Side-chain swaps in an antibody against a Bet v I family protein

The starting design is an antibody Fv that sits across helices, strands and loops of its target, a flowering-plant protein with a Bet v I/major latex protein domain.

Target sequence: MGKLEFELEVKCSADKFWGGMKDTTVLFPKIFSNRFKSIEVVEGDGVNVGTVRLVKYTEDTPVITFAKEKVDLLDDTNKILGYSVIDGELMTHYKSLKGRIEVVPKGEGSLVKWSLEFEKASDEVPDPILMQEYASKAFIGLDTYLLKE

Starting design: VH: QVQLVESGGGVVRPGRSLRLSCAASGFTFSKHAMNWVRQAPGKGLEWVAYIFSKESPNYYRDSVKGRFTISRDDSKNTLYLQMNSLRTEDTAVYYCAREEFSFIKNVLYSVGLDVWGLGTTVTVSS VL: DIVMTQSPLSLSVTPGEPASISCRSSQSLVAEGNVNLLDWYLQKPGHSPQLLIYLASKRASGVPDRFSGSGSGTEYTLKISRVEAEDVGVYYCMQSLRRPYTFGQGTKLEIK

Co-folded model of the target and the binder:
């Protein structure tokens, strides 16, 4: 069992950034069209615990073509989202991938806290540092997009 | 010993069906994506279909989409290709091939079709 | 579909001399992490194909070091530093950037 984590300051207020985070099903294919082909709700209401989203990546993502993400936790009051990757090519290499995002007010902007708990399928599998890099880029891109609105 | 053995080829008329099997041994079949690749007589290699290390996702070349179905039974270590509505241009030797993935600099890549079967011949003629 | 074009389509080589085979893709094969998703396969007469090179330049297990791959973007080369009789067969490049995976037409290598 391993863990990756980081914190990132964003310019959007906590309410604004949190609103965007809950709308990524629609926003991410628009903002990151070079990476996401579509994101679809395949189980649940699309917001609450038990929601499963099917993420399809573009053809420019050669090895990873899809993932299924399940919402494990949604705390609107404290702006905490917990999720698990439950299907996809990555799950042949990781026994578990559980993400957590928290949005905290900081000055006029926000502090976004991200963590990923993981269990490798074998010792040869590296820590999922690429998922950390993508999360960081996603938060920056979302912040930039939301500021223009 | 890592091995793939195809079977189920034969001679059939256009419009008929065949089911190819690929028996895997010597490795953990359920952890690998699998492919079918074919070679028409005197011609080069042509990728046909892919199946993830589970029942889906599956991908097909356009010329067989809707007619061919790739599937797997991990309890039997067997890959299948159901070929319906066969055409003369489907005449080929059909190979099953294991696809290997590896992490390089913390990024997951396909490292090729590293194990191939011996092939099974499908002839579609009137 | 990504089109793969090999040259030459046929090559006759004196044993012990070098050989070079080119592969060109209709679009860049560069993936994230600046890696080239190009494989080389050899099909010896009467046999199924075997993997020689993956990621443009990495030799598969058991492949002699006289085989080397290079290139990037849309142009790739397989080199054999000294051709041996066992190297006879048809060489194929293949891209794995996106499905459908596509092969070049093949290059037949013969011994003079």
């Amino acid at each position: 069992m391993g863990k990756l984590e980081f914190e990132l300051e964003v310019k959007c207020s906590a309410d604004k950034f949190w609103g965007g985070m809950k709308d990524t099903t629609v926003l991410f294919p628009k903002i990151f069209s070079n990476r996401f082909k579509s994101i679809e709700v395949v189980e649940g209401d699309g917001v609450n615990v038990g929601t499963v989203r099917l993420v399809k990546y573009t053809e420019d993502t050669p090895v990873i073509t899809f993932a299924k993400e399940k919402v494990d936790l949604l705390d609107d009051t404290n702006k905490i989202l917990g999720y698990s990757v439950i299907d996809g090519e990555l799950m042949t290499h990781y026994k578990s991938l559980k993400g957590r995002i928290e949005v905290v007010p900081k000055g006029e902007g926000s502090l976004v806290k991200w963590s990923l708990e993981f269990e490798k399928a074998s010792d040869e599998v590296p820590d999922p540092i690429l998922m950390q890099e993508y999360a960081s880029k996603a938060f920056i891109g979302l912040d930039t997009y939301l500021l223009k609105e | 010993q890592v091995q793939l053995v195809e079977s189920g080829g034969g001679v059939v008329r256009p419009g008929r069906s065949l089911r190819l099997s690929c028996a895997a041994s010597g490795f953990t079949f359920s952890k690998h994506a699998m492919n079918w690749v074919r070679q028409a007589p005197g011609k080069g290699l042509e990728w046909v279909a892919y199946i993830f290390s589970k029942e889906s996702p599956n991908y097909y070349r356009d010329s067989v989409k809707g007619r061919f179905t790739i599937s797997r039974d991990d309890s039997k270590n067997t890959l299948y290709l159901q070929m319906n509505s066969l055409r003369t241009e489907d005449t080929a030797v059909y190979y099953c091939a294991r696809e290997e993935f590896s992490f390089i600099k913390n990024v997951l890549y396909s490292v090729g079709l590293d194990v191939w079967g011996l092939g099974t011949t499908v002839t579609v003629s009137s | 579909d990504i089109v793969m074009t090999q040259s030459p389509l046929s090559l006759s080589v004196t044993p012990g001399e070098p050989a070079s085979i080119s592969c060109r893709s209709s679009q860049s094969l560069v993936a994230e992490g600046n890696v080239n998703l190009l494989d080389w396969y050899l099909q010896k007469p009467g046999h199924s194909p075997q993997l020689l090179i993956y990621l443009a330049s990495k030799r598969a297990s058991g492949v002699p070091d006289r085989f080397s791959g290079s290139g990037s973007g849309t142009e790739y080369t397989l080199k054999i530093s000294r051709v041996e009789a066992e190297d006879v067969g048809v060489y194929y490049c293949m891209q794995s950037l996106r499905r459908p995976y596509t092969f070049g037409q093949g290059t037949k290598l013969e011994i003079k």

Numbering runs sequentially along each chain. Antibody residues are marked heavy or light; all others are the target's. In CDR-H2, heavy Phe52 lies against Phe66, Gly88, Glu89 and Thr92, while heavy Lys54 forms a salt bridge with Asp87. In CDR-H3, heavy Phe103 nestles among His93, Tyr94, Val125 and Pro126. The light chain meets Asp60, Pro62 and Tyr134.

All structures and outcomes here are a model's predictions, not laboratory measurements. Each variant is built on and compared with the best design so far, the parent sequence.

1. Q: What do heavy F103L and light L37K do? A: The variant ranks worse, and its pose is uncertain. Leucine offers less surface to His93 and Tyr94 than the ring of heavy Phe103, while light Lys37 brings charge to a nonpolar contact with Pro62. Either could be responsible.

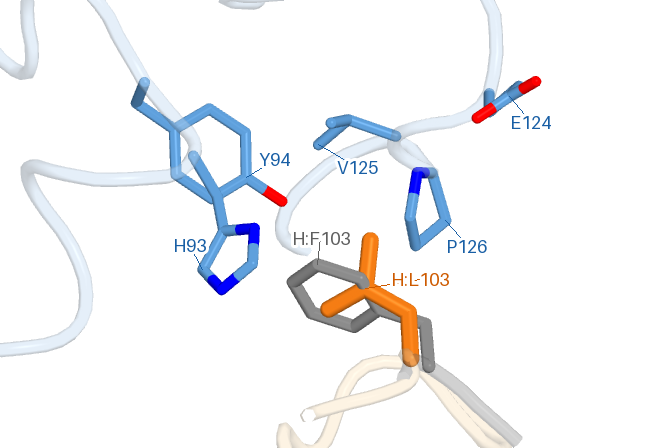
Heavy F103L is overlaid on the parent's pose near His93, Tyr94 and Pro126, with the old side chain gray, the new orange and target residues blue. In every panel, a dashed line is a polar contact in that particular model; only those that persist from model to model count as bonds in the text.

2. Q: How about heavy F52H with light E32L? A: This pair is inferior by the score and cannot be placed reliably. Histidine is smaller and more polar than the ring that lay on Phe66, and leucine cannot reproduce the hydrogen bond from light Glu32 to Tyr134, so both contacts may suffer.

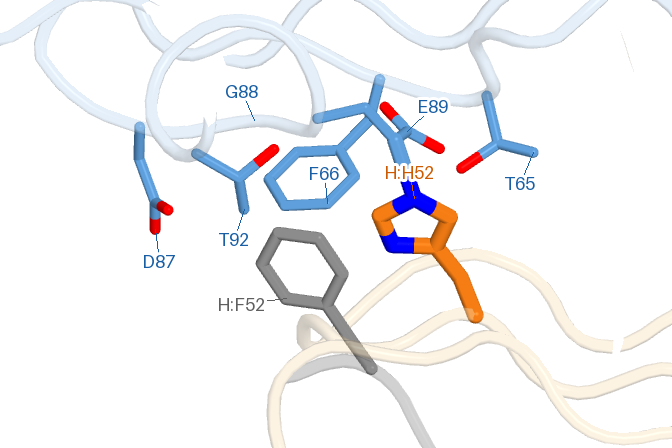
Heavy F52H is shown with Phe66, Gly88, Glu89 and Thr92.

3. Q: What follows from heavy F103Y, heavy Y109E and light L97F? A: They rank worse, with no dependable pose. A hydroxyl enters the patch around Val125, a charge replaces a ring that grazed Val63, and a bulkier group faces Pro62. Crowding or misplaced polarity is a plausible cost.

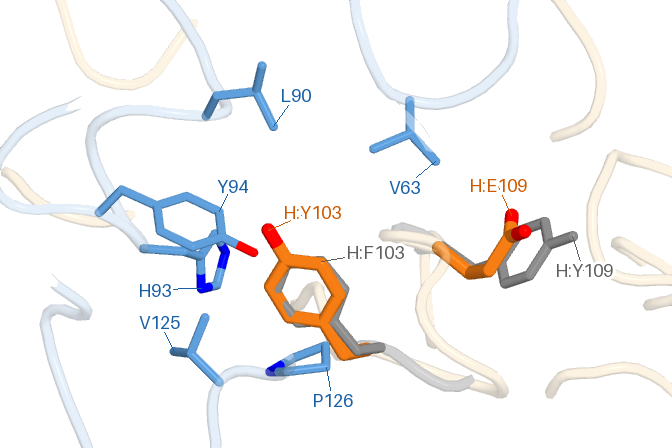
Heavy F103Y and Y109E appear with Val63, His93 and Tyr94.

4. Q: Where do heavy F103D and light L97V land? A: The variant ranks worse, and its placement is unclear. Aspartate is short and costly to strip of water, probably a poor substitute for a ring against Val125 and Pro126. Light Val97 also has less reach toward Pro62.

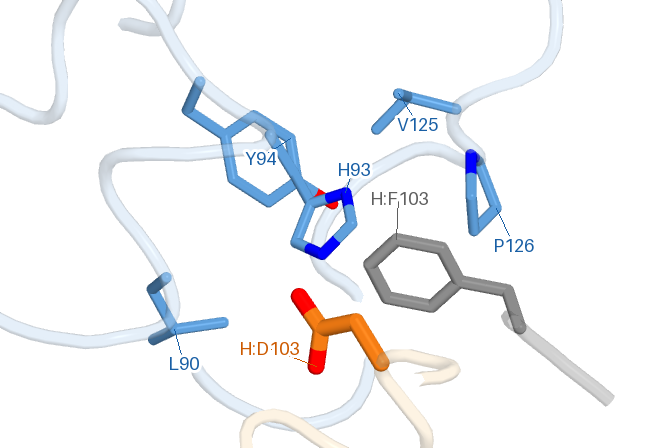
Heavy F103D is laid onto the parent's pose beside His93, Val125 and Pro126.

5. Q: What about heavy F103Y, heavy V107L and light R98K? A: By the score, the result is inferior. These conservative swaps alter the partners of Tyr94, Leu130 and Asp60 respectively. Lysine keeps the charge for a salt bridge, though perhaps not the geometry; without a trustworthy pose, the cause stays open.

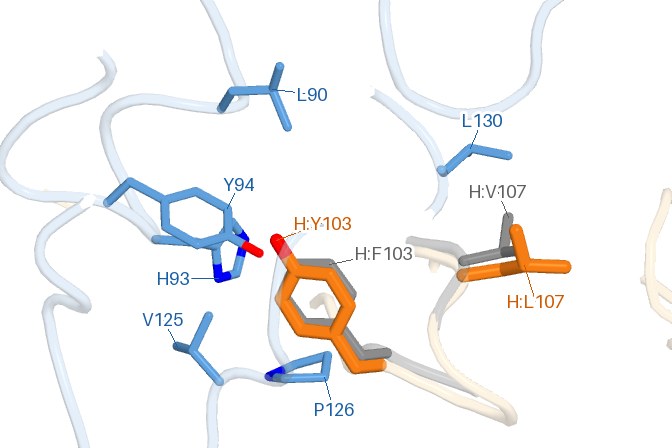
Heavy F103Y and V107L are drawn with Tyr94, Pro126 and Leu130.

6. Q: How do heavy S53Y and N106Y fare? A: They rank worse, so the starting design remains the parent sequence. Heavy Ser53 only brushes Thr92, and heavy Asn106 rests on Pro126. Two large rings may be hard to accommodate, but the modelled arrangement is too uncertain to tell.

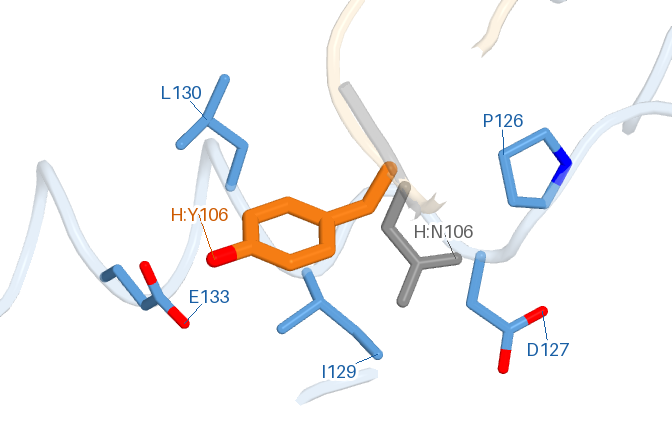
Heavy N106Y is shown near Pro126, Leu130 and Glu133.

7. Q: What happens with light A31Y, A60F and L97I? A: The variant ranks better and becomes the parent sequence. Light Tyr31 lies against Pro62, which alanine hardly reached, and aromatic faces generally suit proline rings. Light Ile97 eases away from that proline, and light Phe60 makes no lasting contact. Elsewhere, heavy Tyr50 gains a hydrogen bond to Glu89, heavy Ser56 meets Phe66 and heavy Glu55 pairs with Lys68, while heavy Lys54 loses Asp87. The benefit may therefore be spread across both chains.

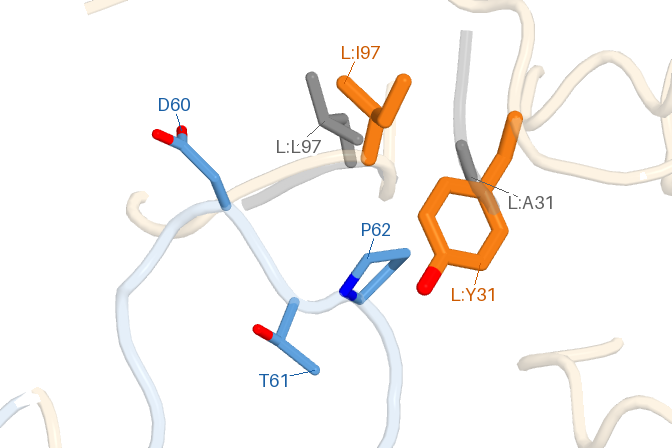
Light L97I and A31Y appear with Asp60, Thr61 and Pro62.

8. Q: How does heavy F52N with light Y31F compare? A: It is inferior by the score, with an unsettled pose. Asparagine gives up the aromatic surface against Phe66, which seems the larger change, although losing the hydroxyl of light Tyr31 near Pro62 could also matter.

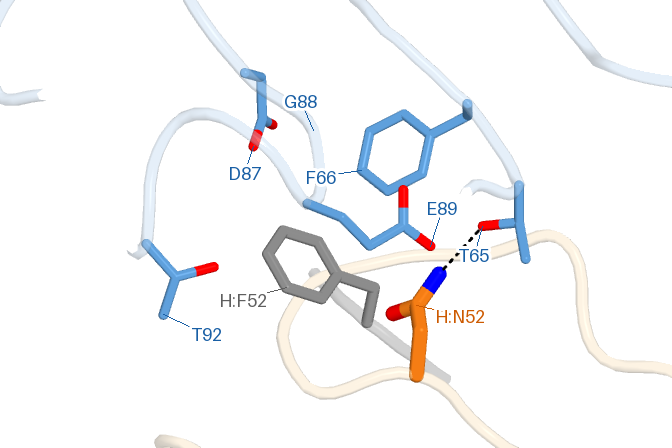
Heavy F52N is drawn among Phe66, Gly88, Glu89 and Thr92.

9. Q: What comes of heavy L108V and light Y31N? A: They rank far worse, and no reliable pose emerges. Heavy Leu108 spans Val63, Glu89, Leu90 and His93, and light Tyr31 covers Pro62. Shrinking both probably thins the packing in two places at once.

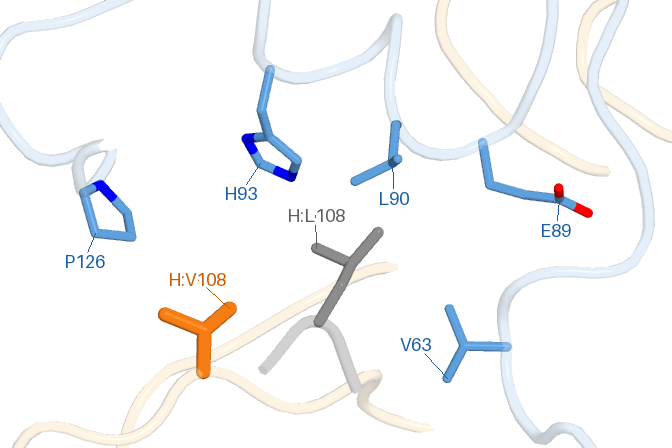
Heavy L108V is overlaid on the parent's pose near Val63, Leu90 and His93.

10. Q: What do heavy N106R and light E32K bring? A: The variant is far superior by the score, and both swaps carry forward. Where asparagine rested on Pro126, heavy Arg106 lies along Leu130 and forms a salt bridge with Glu133. A long chain with a positive tip seems well matched to this partly nonpolar, partly acidic helix. Light Lys32 only skims Tyr134, as glutamate did, and heavy Pro57 gains contact with Leu54. Arginine is the likelier contributor, but it is not tested alone.

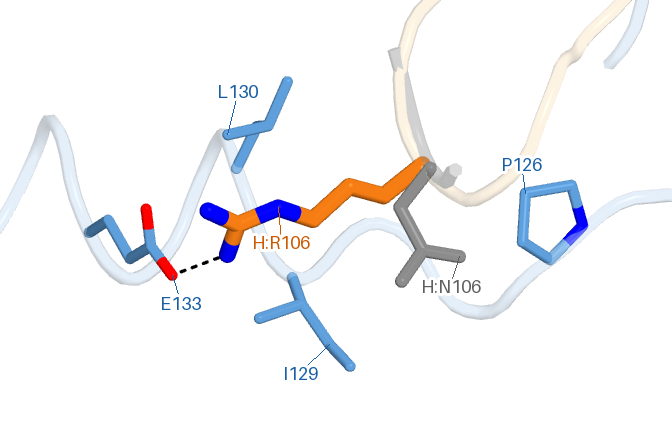
Heavy N106R is shown with Pro126, Ile129, Leu130 and Glu133.

11. Q: And heavy E55D with light S96A? A: This ranks better and is the new parent sequence. The shorter heavy Asp55 loses the salt bridge to Lys68 in this model, and light Ala96 gives up a faint touch on Pro62. Light Tyr31 and Arg98 add packing on Val63 and Asp60 respectively, while heavy Leu108 leaves His93 and light Leu37 loosens from Pro62. These mixed shifts do not clearly explain the gain.

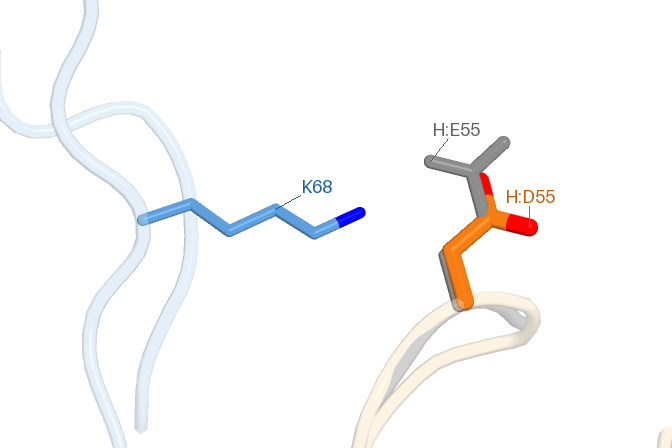
Heavy E55D appears beside Lys68.

12. Q: Where do heavy F52H, heavy K105Q and light I97T lead? A: The variant ranks far worse. Heavy His52 hydrogen-bonds to the Gly88 backbone but loses Thr92, light Thr97 retreats from Pro62, and heavy Gln105 drops a marginal contact with Pro126. Heavy Phe101 also loses Glu89 and its backbone bond to His93. New contacts, including light Arg99 with the Pro62 backbone, apparently fail to compensate.

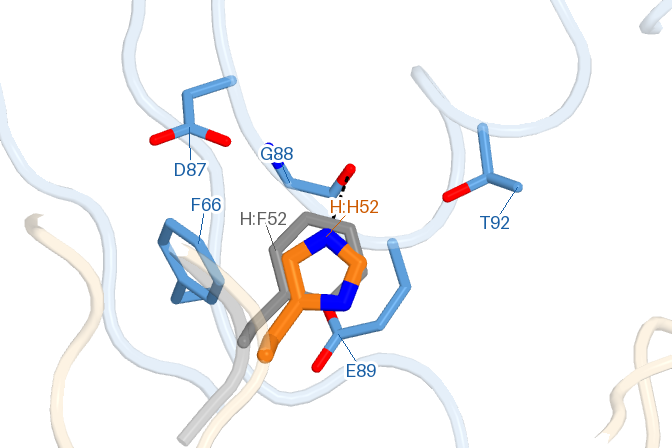
Heavy F52H is drawn with Phe66, Gly88 and Thr92.

13. Q: What is the effect of heavy K105D, light L37Y and light R99H? A: The combination is inferior by the score. Light Tyr37 settles onto Pro62, but light His99 scarcely reaches Thr65, where arginine rested, and heavy Asp105 has no steady partner. Packing on Leu54, Asp60 and Val63 also recedes, which may outweigh gains at Thr61 and His93.

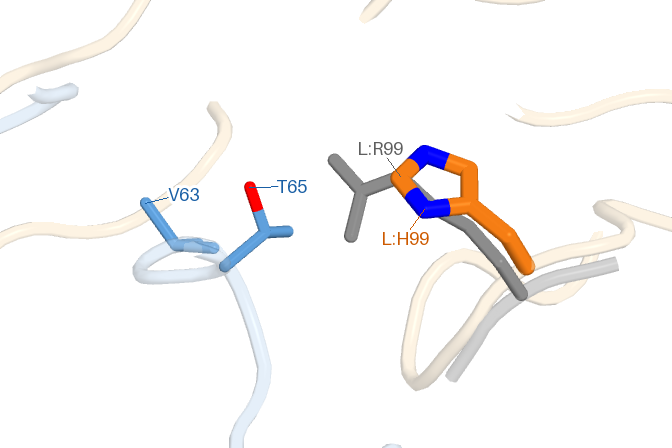
Light R99H is shown near Val63 and Thr65.

14. Q: How do heavy F52T, heavy D55A and light L37V perform? A: They rank far worse, leaving the pose in doubt. Heavy Asp55 only grazes Lys68 in the parent sequence, as light Leu37 does Pro62 and Val63. Suspicion therefore falls mainly on threonine, which cannot cover the Phe66 patch as a ring does.

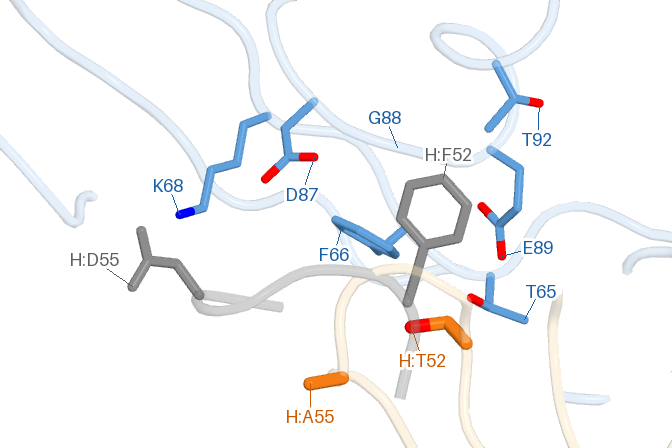
Heavy F52T and D55A appear with Phe66, Lys68 and Glu89.

15. Q: What about heavy Y109A, heavy V111A and light G33E? A: Superior by the score, this variant becomes the parent sequence. Heavy Ala109 brushes Val63 as tyrosine did, and the other two positions stay clear of the target. Light Ile97 gains a backbone-to-backbone hydrogen bond with Val63, while heavy Val107 loses Leu130. The effect may be indirect, perhaps through loop shape.

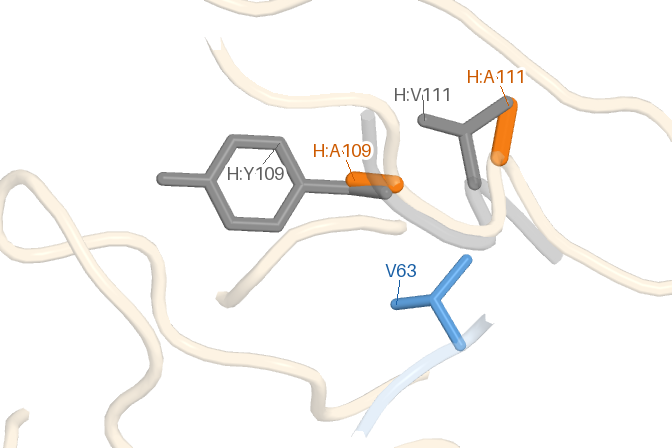
Heavy Y109A and V111A are drawn with Val63.

16. Q: What results from heavy F52N, K105Y and L108R? A: The variant ranks far worse and has no convincing placement. It removes the ring against Phe66, adds bulk near Pro126 and puts a charge where leucine met Glu89 and Leu90. Even with glutamate nearby, arginine may fit that space poorly.

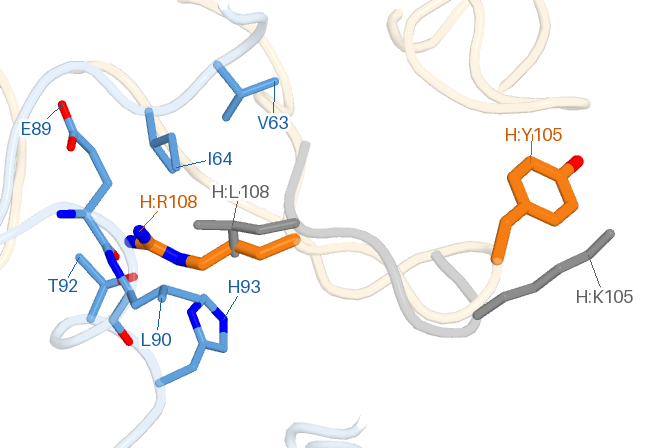
Heavy L108R and K105Y are laid onto the parent's pose with Val63, Glu89, Leu90 and His93.

17. Q: How do heavy F52Y, light Y31F and light I97L compare? A: They rank worse and are not kept. Heavy Tyr52 retains phenylalanine's partners and adds a hydrogen bond to the Gly88 backbone, while both light positions keep their contacts with Pro62 and Val63. The contacts do not account for the decline.

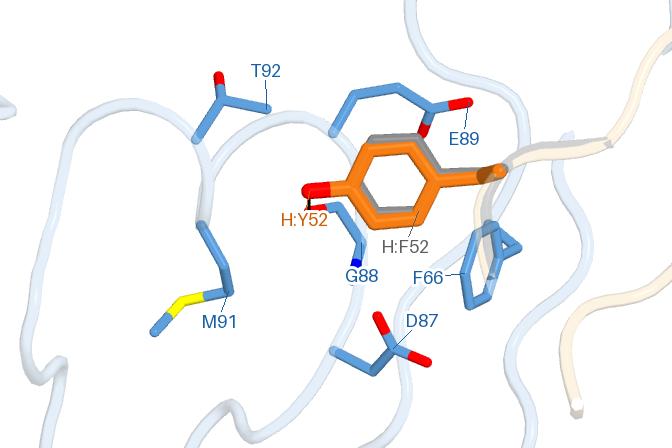
Heavy F52Y is shown among Phe66, Gly88, Glu89 and Thr92.

The best design overall is variant 15, which ranks far better than the start and has a confidently predicted interface. It carries heavy E55D, N106R, Y109A and V111A, with light A31Y, E32K, G33E, A60F, S96A and L97I.

Final design: VH: QVQLVESGGGVVRPGRSLRLSCAASGFTFSKHAMNWVRQAPGKGLEWVAYIFSKDSPNYYRDSVKGRFTISRDDSKNTLYLQMNSLRTEDTAVYYCAREEFSFIKRVLASAGLDVWGLGTTVTVSS VL: DIVMTQSPLSLSVTPGEPASISCRSSQSLVYKENVNLLDWYLQKPGHSPQLLIYLASKRFSGVPDRFSGSGSGTEYTLKISRVEAEDVGVYYCMQAIRRPYTFGQGTKLEIK

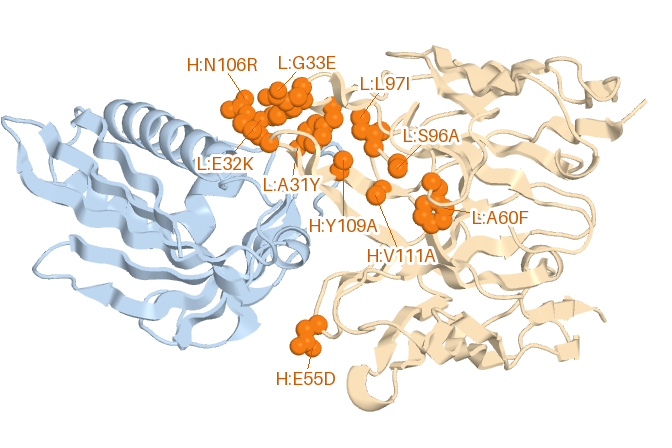
The whole final complex shows the target in pale blue and the antibody in pale orange, with changed side chains as orange spheres.

What does this target want from a binder? The predictions favor phenylalanine at heavy 52, against Phe66 and Thr92, and at heavy 103, among His93, Tyr94, Val125 and Pro126, with leucine at heavy 108 beside Leu90. On the loop bearing Pro62 and Val63, they favor the ring of light Tyr31 and the nonpolar light Ile97.

Around this packing, the preferred model matches charges: heavy Arg106 with Glu133, light Arg98 with Asp60, and heavy Asp55 with Lys68, a salt bridge that reappears in the final structure. Hydrogen bonds from heavy Tyr50 to Glu89 and light Lys32 to Tyr134 add to these.

The predictions disfavor variants that make the central packing residues smaller, polar or charged, and an extra hydrogen bond does not guarantee a better rank. Because the swaps always come in groups, each preference at a single position remains an inference.